Changing a nanobody against an OmpR family response regulator

A methionine among acidic side chains is the landmark of this site on the target, a DNA-binding response regulator of the OmpR family. It lies on a mostly helical surface where leucines and alanines alternate with glutamates and an aspartate.

Target sequence: MRKTVLVVEDEFLIAMDLKLLLERHGWWVLGPAASVEEALALMDEELPAVAILDVTLRDGTVSLVAEALRAEDIPFVVASAYDKPEHVGGEILAGAPNVGKPTDQRLLLAALEQAIYRMNGTSLPLDP

Starting nanobody: EVQLVESGGGLVQPGGSLRLSCAASGFSLEVFRMSWVRQAPGKGLEWVATIIGLRGTTDYVDSVKGRFTISRDNAKKSLYLQMNSLRAEDTAVYYCAKLRHASGEIDYRGQGTLVTVSS

Here is the predicted structure of the unmutated complex.
Amino acid sequence: MRKTVLVVEDEFLIAMDLKLLLERHGWWVLGPAASVEEALALMDEELPAVAILDVTLRDGTVSLVAEALRAEDIPFVVASAYDKPEHVGGEILAGAPNVGKPTDQRLLLAALEQAIYRMNGTSLPLDP
Amino acid sequence: EVQLVESGGGLVQPGGSLRLSCAASGFSLEVFRMSWVRQAPGKGLEWVATIIGLRGTTDYVDSVKGRFTISRDNAKKSLYLQMNSLRAEDTAVYYCAKLRHASGEIDYRGQGTLVTVSS
Repeated sequence: MRKTVLVVEDEFLIAMDLKLLLERHGWWVLGPAASVEEALALMDEELPAVAILDVTLRDGTVSLVAEALRAEDIPFVVASAYDKPEHVGGEILAGAPNVGKPTDQRLLLAALEQAIYRMNGTSLPLDP
Repeated sequence: EVQLVESGGGLVQPGGSLRLSCAASGFSLEVFRMSWVRQAPGKGLEWVATIIGLRGTTDYVDSVKGRFTISRDNAKKSLYLQMNSLRAEDTAVYYCAKLRHASGEIDYRGQGTLVTVSS
């Protein structure tokens, strides 16, 4: 199973930089999606293993995408310059790792791997 | 917590009309694919209609096209099915369903509301 990441980011150059970085490190990028509607449509076709959410989209907050992700038990990280992204993008973002803006590449990659590891470790432990 | 409660079923003569309602709580209707499905006596579940996405795109099973209309009110968290020109074969328990992304399987449904079309 390939490592698929949904990228929700409405700034074209930022989105493309993220895509190139992630692809170089073995990720398959779903999107990037520049809007809530695009992100939800992509999720109706394929579920990612993890998502990166820009907190402020031009057409509103990213909270609707976060709701869809949580309903599918898909972890996500946020990319925000704000200390408490949930105050801008909604309480559904509370507790999600914030990889910052500008985003440190090593921090981002580590946060994505950690998010997938935690979900795998808590969902179905193998019995001996 | 997700809850779906259907209402508006009843006994109606052929050619009549009914409007079903579904009160939803615990989620945003526009985020998920929402459907009406039905189960006729002694039969399996049949998909009837779906409303999808922020723009509310709709689709219907062929047997109800032109007679049934799915709609929603996101502010009231309500889903509706307007049923016109009812036929005996429309007799069923009708369920409001929230679908999973990608797979499209039923994630949650209500207890159902019975529609009986009989002379």

Numbering is sequential along each chain, with no antibody scheme, and the methionine is the target's M43. All structures and outcomes here are computed, and none has been checked by experiment. The starting nanobody serves as the current lead until a variant beats it.

The first variant makes the change F27W in CDR1, where the phenylalanine only grazes the target's E67. Predicted binding is far weaker. No reliable pose emerges, so contacts cannot explain the loss, though the larger ring may disturb the loop.

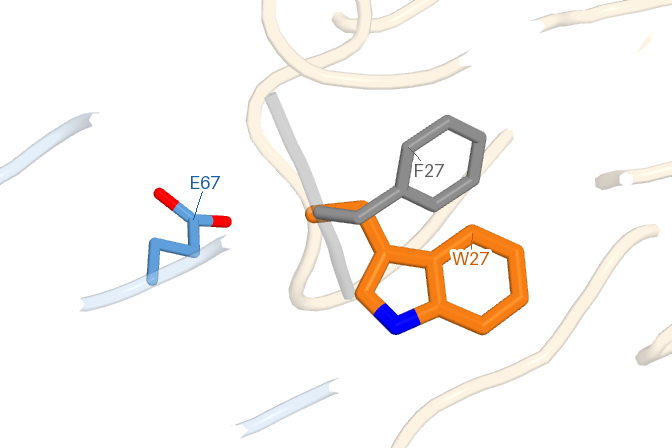
F27W near the target's E67, with the old side chain gray, the new one orange and target residues blue. Each close-up shows one of several predicted models, with close polar atoms joined by dashes; a bond that most other predictions lack is treated as absent in the text.

L54T changes a CDR2 leucine that rests against the target's V36 and E37. Predicted binding is essentially unchanged, and the leucine stays. Threonine just brushes the target's V36, E37, L40 and L64, suggesting that close packing here contributes little.

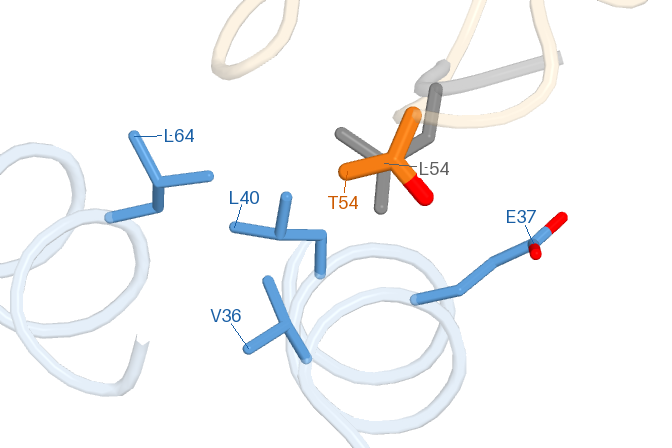
L54T with the target's V36, E37, L40 and L64.

In CDR3, R100Y replaces an arginine that lies against the target's E72 and forms a salt bridge with it. The change is predicted to diminish binding sharply, and the variant cannot be placed with confidence. Losing the positive charge opposite the glutamate is a plausible cause.

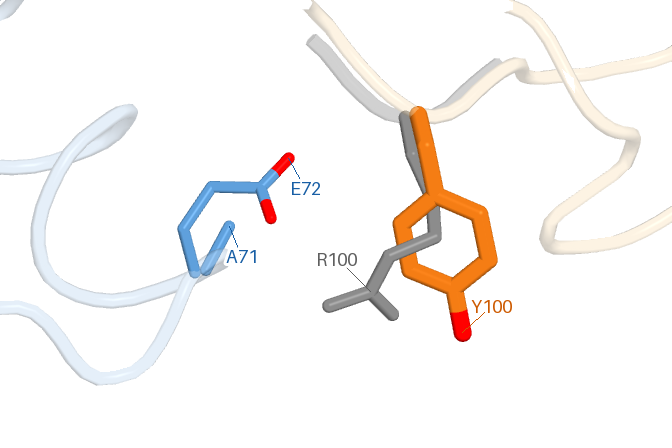
R100Y beside the target's A71 and E72.

A102K alters a CDR3 alanine that contacts the target's L47 and makes a backbone-to-backbone hydrogen bond with M43. Predicted binding weakens. Lysine lies against the target's E45 and L47, but the hydrogen bond is gone. Accommodating the long side chain may pull the backbone out of position.

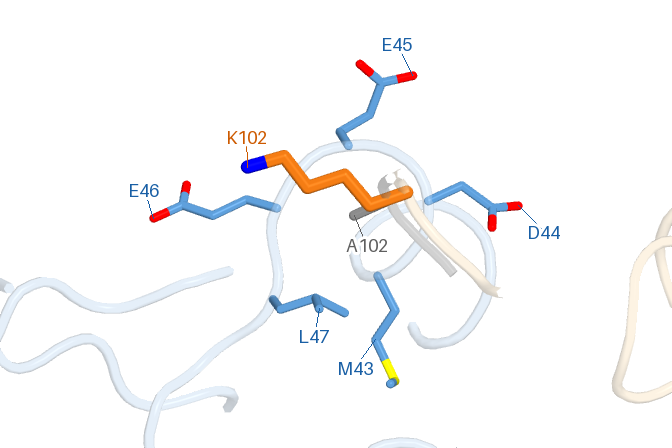
A102K with the target's M43 through L47.

The next variant combines R33Y and A102P. The binder's R33, in CDR1, contacts and salt-bridges the target's D44, while A102 meets the target's M43 and L47. Together they are predicted to diminish binding greatly, leaving no dependable pose. Tyrosine removes a charge, and proline restricts the backbone and lacks an amide hydrogen, so either could be responsible.

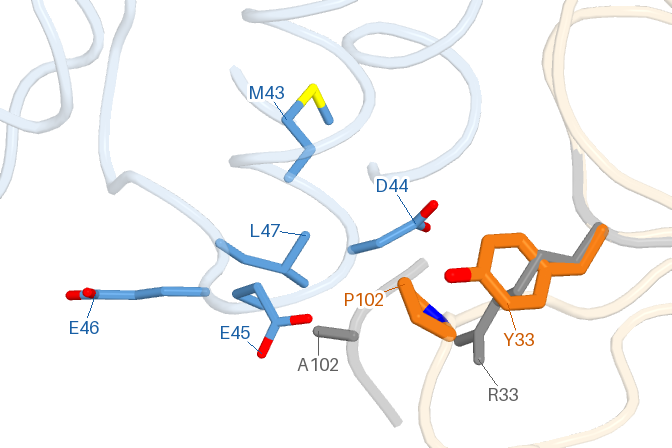
R33Y and A102P, laid onto the earlier design's pose, with the target's M43 through L47.

S28T changes a CDR1 serine that hydrogen-bonds to the target's E67 through both backbone and side chain. Predicted binding is stronger, and this becomes the current lead. Threonine keeps both bonds and also reaches the target's L64. Its extra methyl group probably adds nonpolar contact while the hydroxyl goes on serving the glutamate.

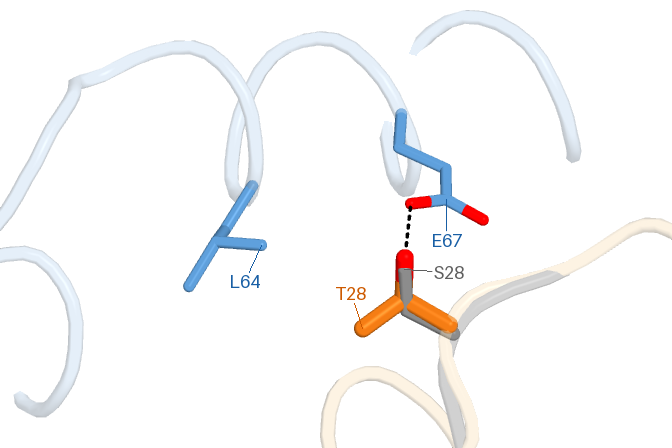
S28T with the target's L64 and E67.

T28N and R100K come together, changing that threonine and the arginine paired with the target's E72. The pair is predicted to diminish binding. Asparagine keeps the bonds to the target's E67 but leaves L64, lysine scarcely reaches E72, and the binder's L54 loses a contact with the target's L40. Lysine may be too short to hold the salt bridge, although its effect is not isolated.

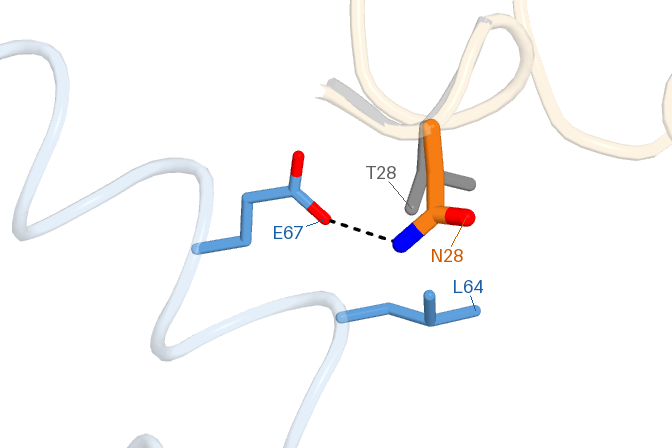
T28N with the target's L64 and E67.

F27Y and R33H replace the phenylalanine skimming the target's E67 and the arginine bridging to its D44. Predicted binding is weaker than for the current lead. Tyrosine remains peripheral, and histidine makes a hydrogen bond to D44 in place of the salt bridge. The binder's H101 also loses packing against the target's M43, A68 and E72, so part of the cost may arise indirectly in CDR3.

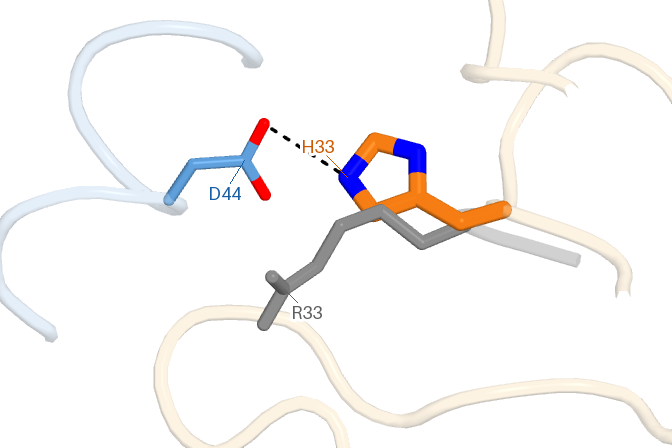
R33H beside the target's D44.

In CDR2, I52R is paired with R55K. The isoleucine hardly meets the target's D44, while the arginine lies along the target's E37 in a salt bridge. This variant is predicted to boost binding, and both changes join S28T in the current lead. The new R52 forms a salt bridge with D44. K55 gives up the bridge to E37, while the binder's L54 gains a backbone hydrogen bond to E37 and leaves the target's L40. The added charge pair may outweigh the lost one, but neither change is tested alone.

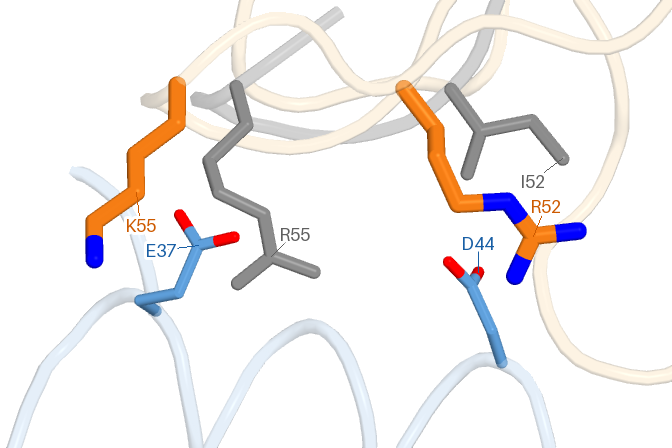
I52R and R55K with the target's E37 and D44.

H101F changes a CDR3 histidine that touches the target's M43, A68 and E72, with a hydrogen bond to D44 and a backbone hydrogen bond to E72. Predicted binding strengthens, so F101 is carried forward. Phenylalanine loses the bond to D44 but keeps the other contacts and adds packing against the target's L40 and D44. A larger, nonpolar ring seems to suit this patch of leucine, methionine and alanine well enough to repay the missing bond.

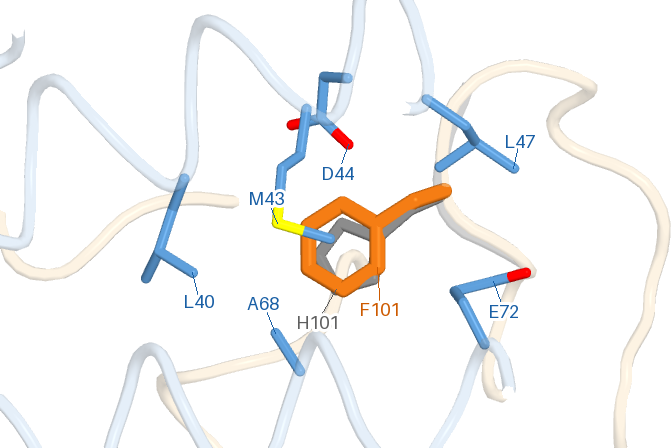
H101F among the target's L40, M43, D44, L47, A68 and E72.

T28K and F101K put lysines in place of that ring and of the threonine on the target's L64 and E67. Predicted binding is much weaker. Both lysines find salt bridges, K28 with the target's E67 and K101 with its D44. However, the old hydrogen bonds at both positions go, as does their packing against the target's L64, L40 and A68, and the binder's F32 comes away from E67 and A68. New charge pairs apparently cannot make up for the lost fit.

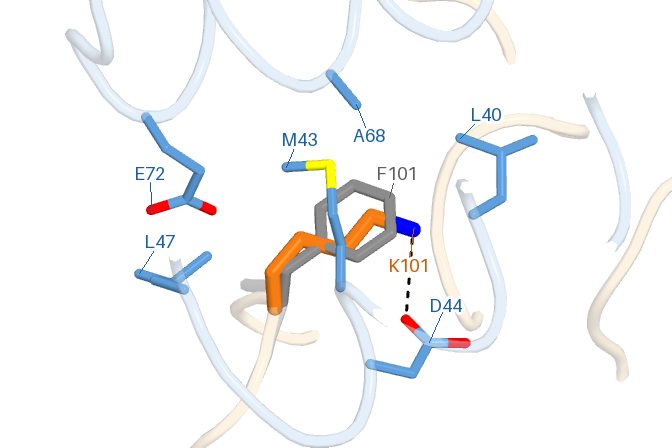
F101K among the target's L40, M43, D44, L47, A68 and E72.

R100I swaps out the arginine that salt-bridges the target's E72. On its own, it is predicted to diminish binding severely. Isoleucine makes only glancing contact with E72, supporting the idea that this position needs a long, positively charged side chain.

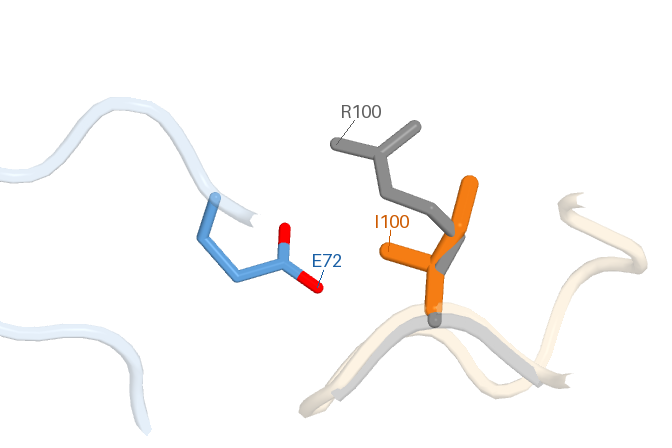
R100I beside the target's E72.

L99P and E105S change CDR3 residues that have no consistent contact with the target. The result is weaker predicted binding. Neither replacement makes steady contact either, but the binder's T28 and R33 lose packing against the target's L64 and D44, respectively. An altered loop shape could be responsible, though the contacts give no direct explanation.

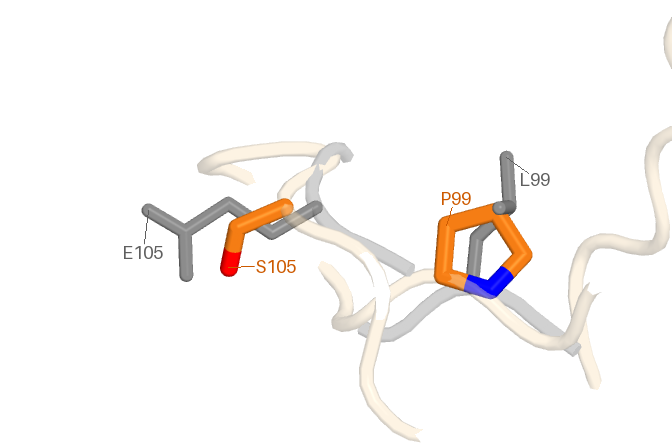
L99P and E105S, with no target residue close enough to draw.

F32Y adds a hydroxyl to a CDR1 ring that sits on the target's E67, A68 and A71. This is predicted to diminish binding. Tyrosine gains a hydrogen bond to E67 but loses A68, suggesting that satisfying the hydroxyl draws the ring off a useful nonpolar contact.

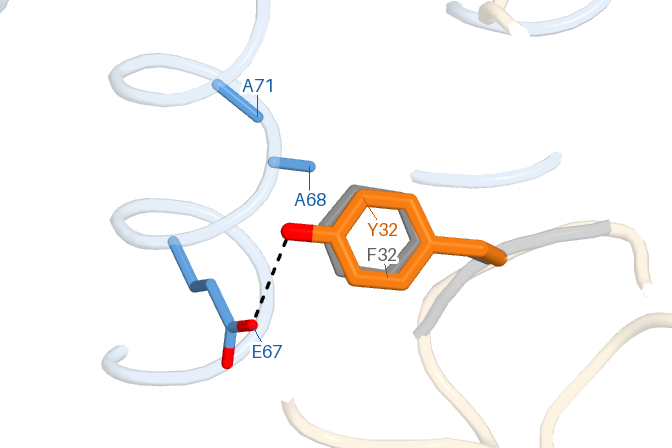
F32Y with the target's E67, A68 and A71.

F32W and R100T change the same ring along with the arginine facing the target's E72. Predicted binding falls steeply. Tryptophan hydrogen-bonds to the target's E67 and still covers A68 and A71, while threonine hardly reaches E72. The lost salt bridge is a likely contributor, given the other variants at position 100, but tryptophan's share is unknown.

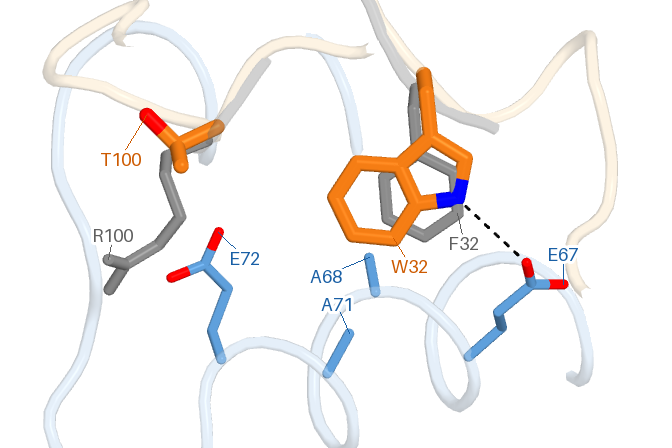
F32W and R100T with the target's E67, A68, A71 and E72.

A102G removes the methyl group from the alanine that meets the target's L47 and bonds to M43. Predicted binding stays about level, and the current lead keeps alanine. Glycine loses L47 but preserves the backbone hydrogen bond, which suggests that the bond matters more than the methyl.

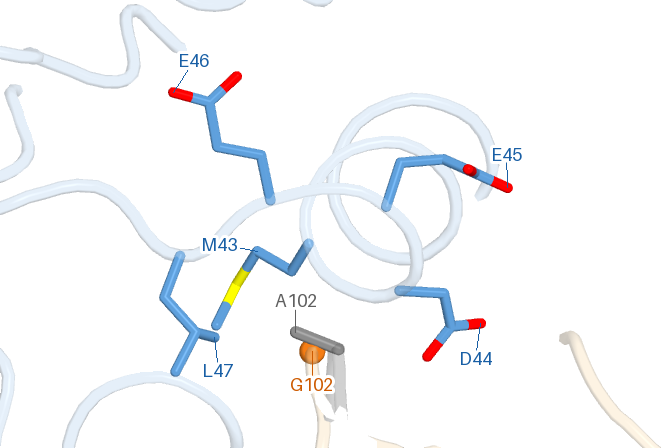
A102G with the target's M43 through L47.

The best design overall carries S28T, I52R, R55K and H101F. Its predicted binding is far stronger than that of the starting nanobody, and its interface is modelled with confidence.

Final nanobody: EVQLVESGGGLVQPGGSLRLSCAASGFTLEVFRMSWVRQAPGKGLEWVATIRGLKGTTDYVDSVKGRFTISRDNAKKSLYLQMNSLRAEDTAVYYCAKLRFASGEIDYRGQGTLVTVSS

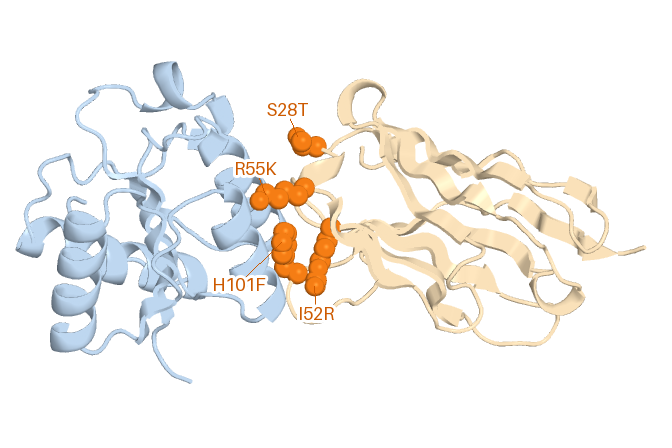
The final complex, with the target pale blue, the binder pale orange and side chains that differ from the start as orange spheres.

For this target, the predictions favor a binder that covers the nonpolar helical surface and meets the acidic residues with well-placed arginines. The packing comes from phenylalanine at binder position 101, over the target's L40, M43 and A68, and phenylalanine at 32, over A68 and A71. Threonine at 28 serves both the target's L64 and E67. The clearest charge preference is arginine at 100, opposite the target's E72. Arginines at 33 and 52 near the target's D44 also look useful, though that evidence comes from paired changes and the R52 bridge appears in only some models. Position 102 does best with a small residue that preserves the backbone bond to the target's M43, while 54 accepts leucine or threonine.

The predictions argue against tryptophan at 27, tyrosine at 32, lysine at 102 and giving up the arginine at 100. They also discourage trading close packing for extra lysines simply because the target is acidic, or assuming that a loop residue is free to change because it makes no contact.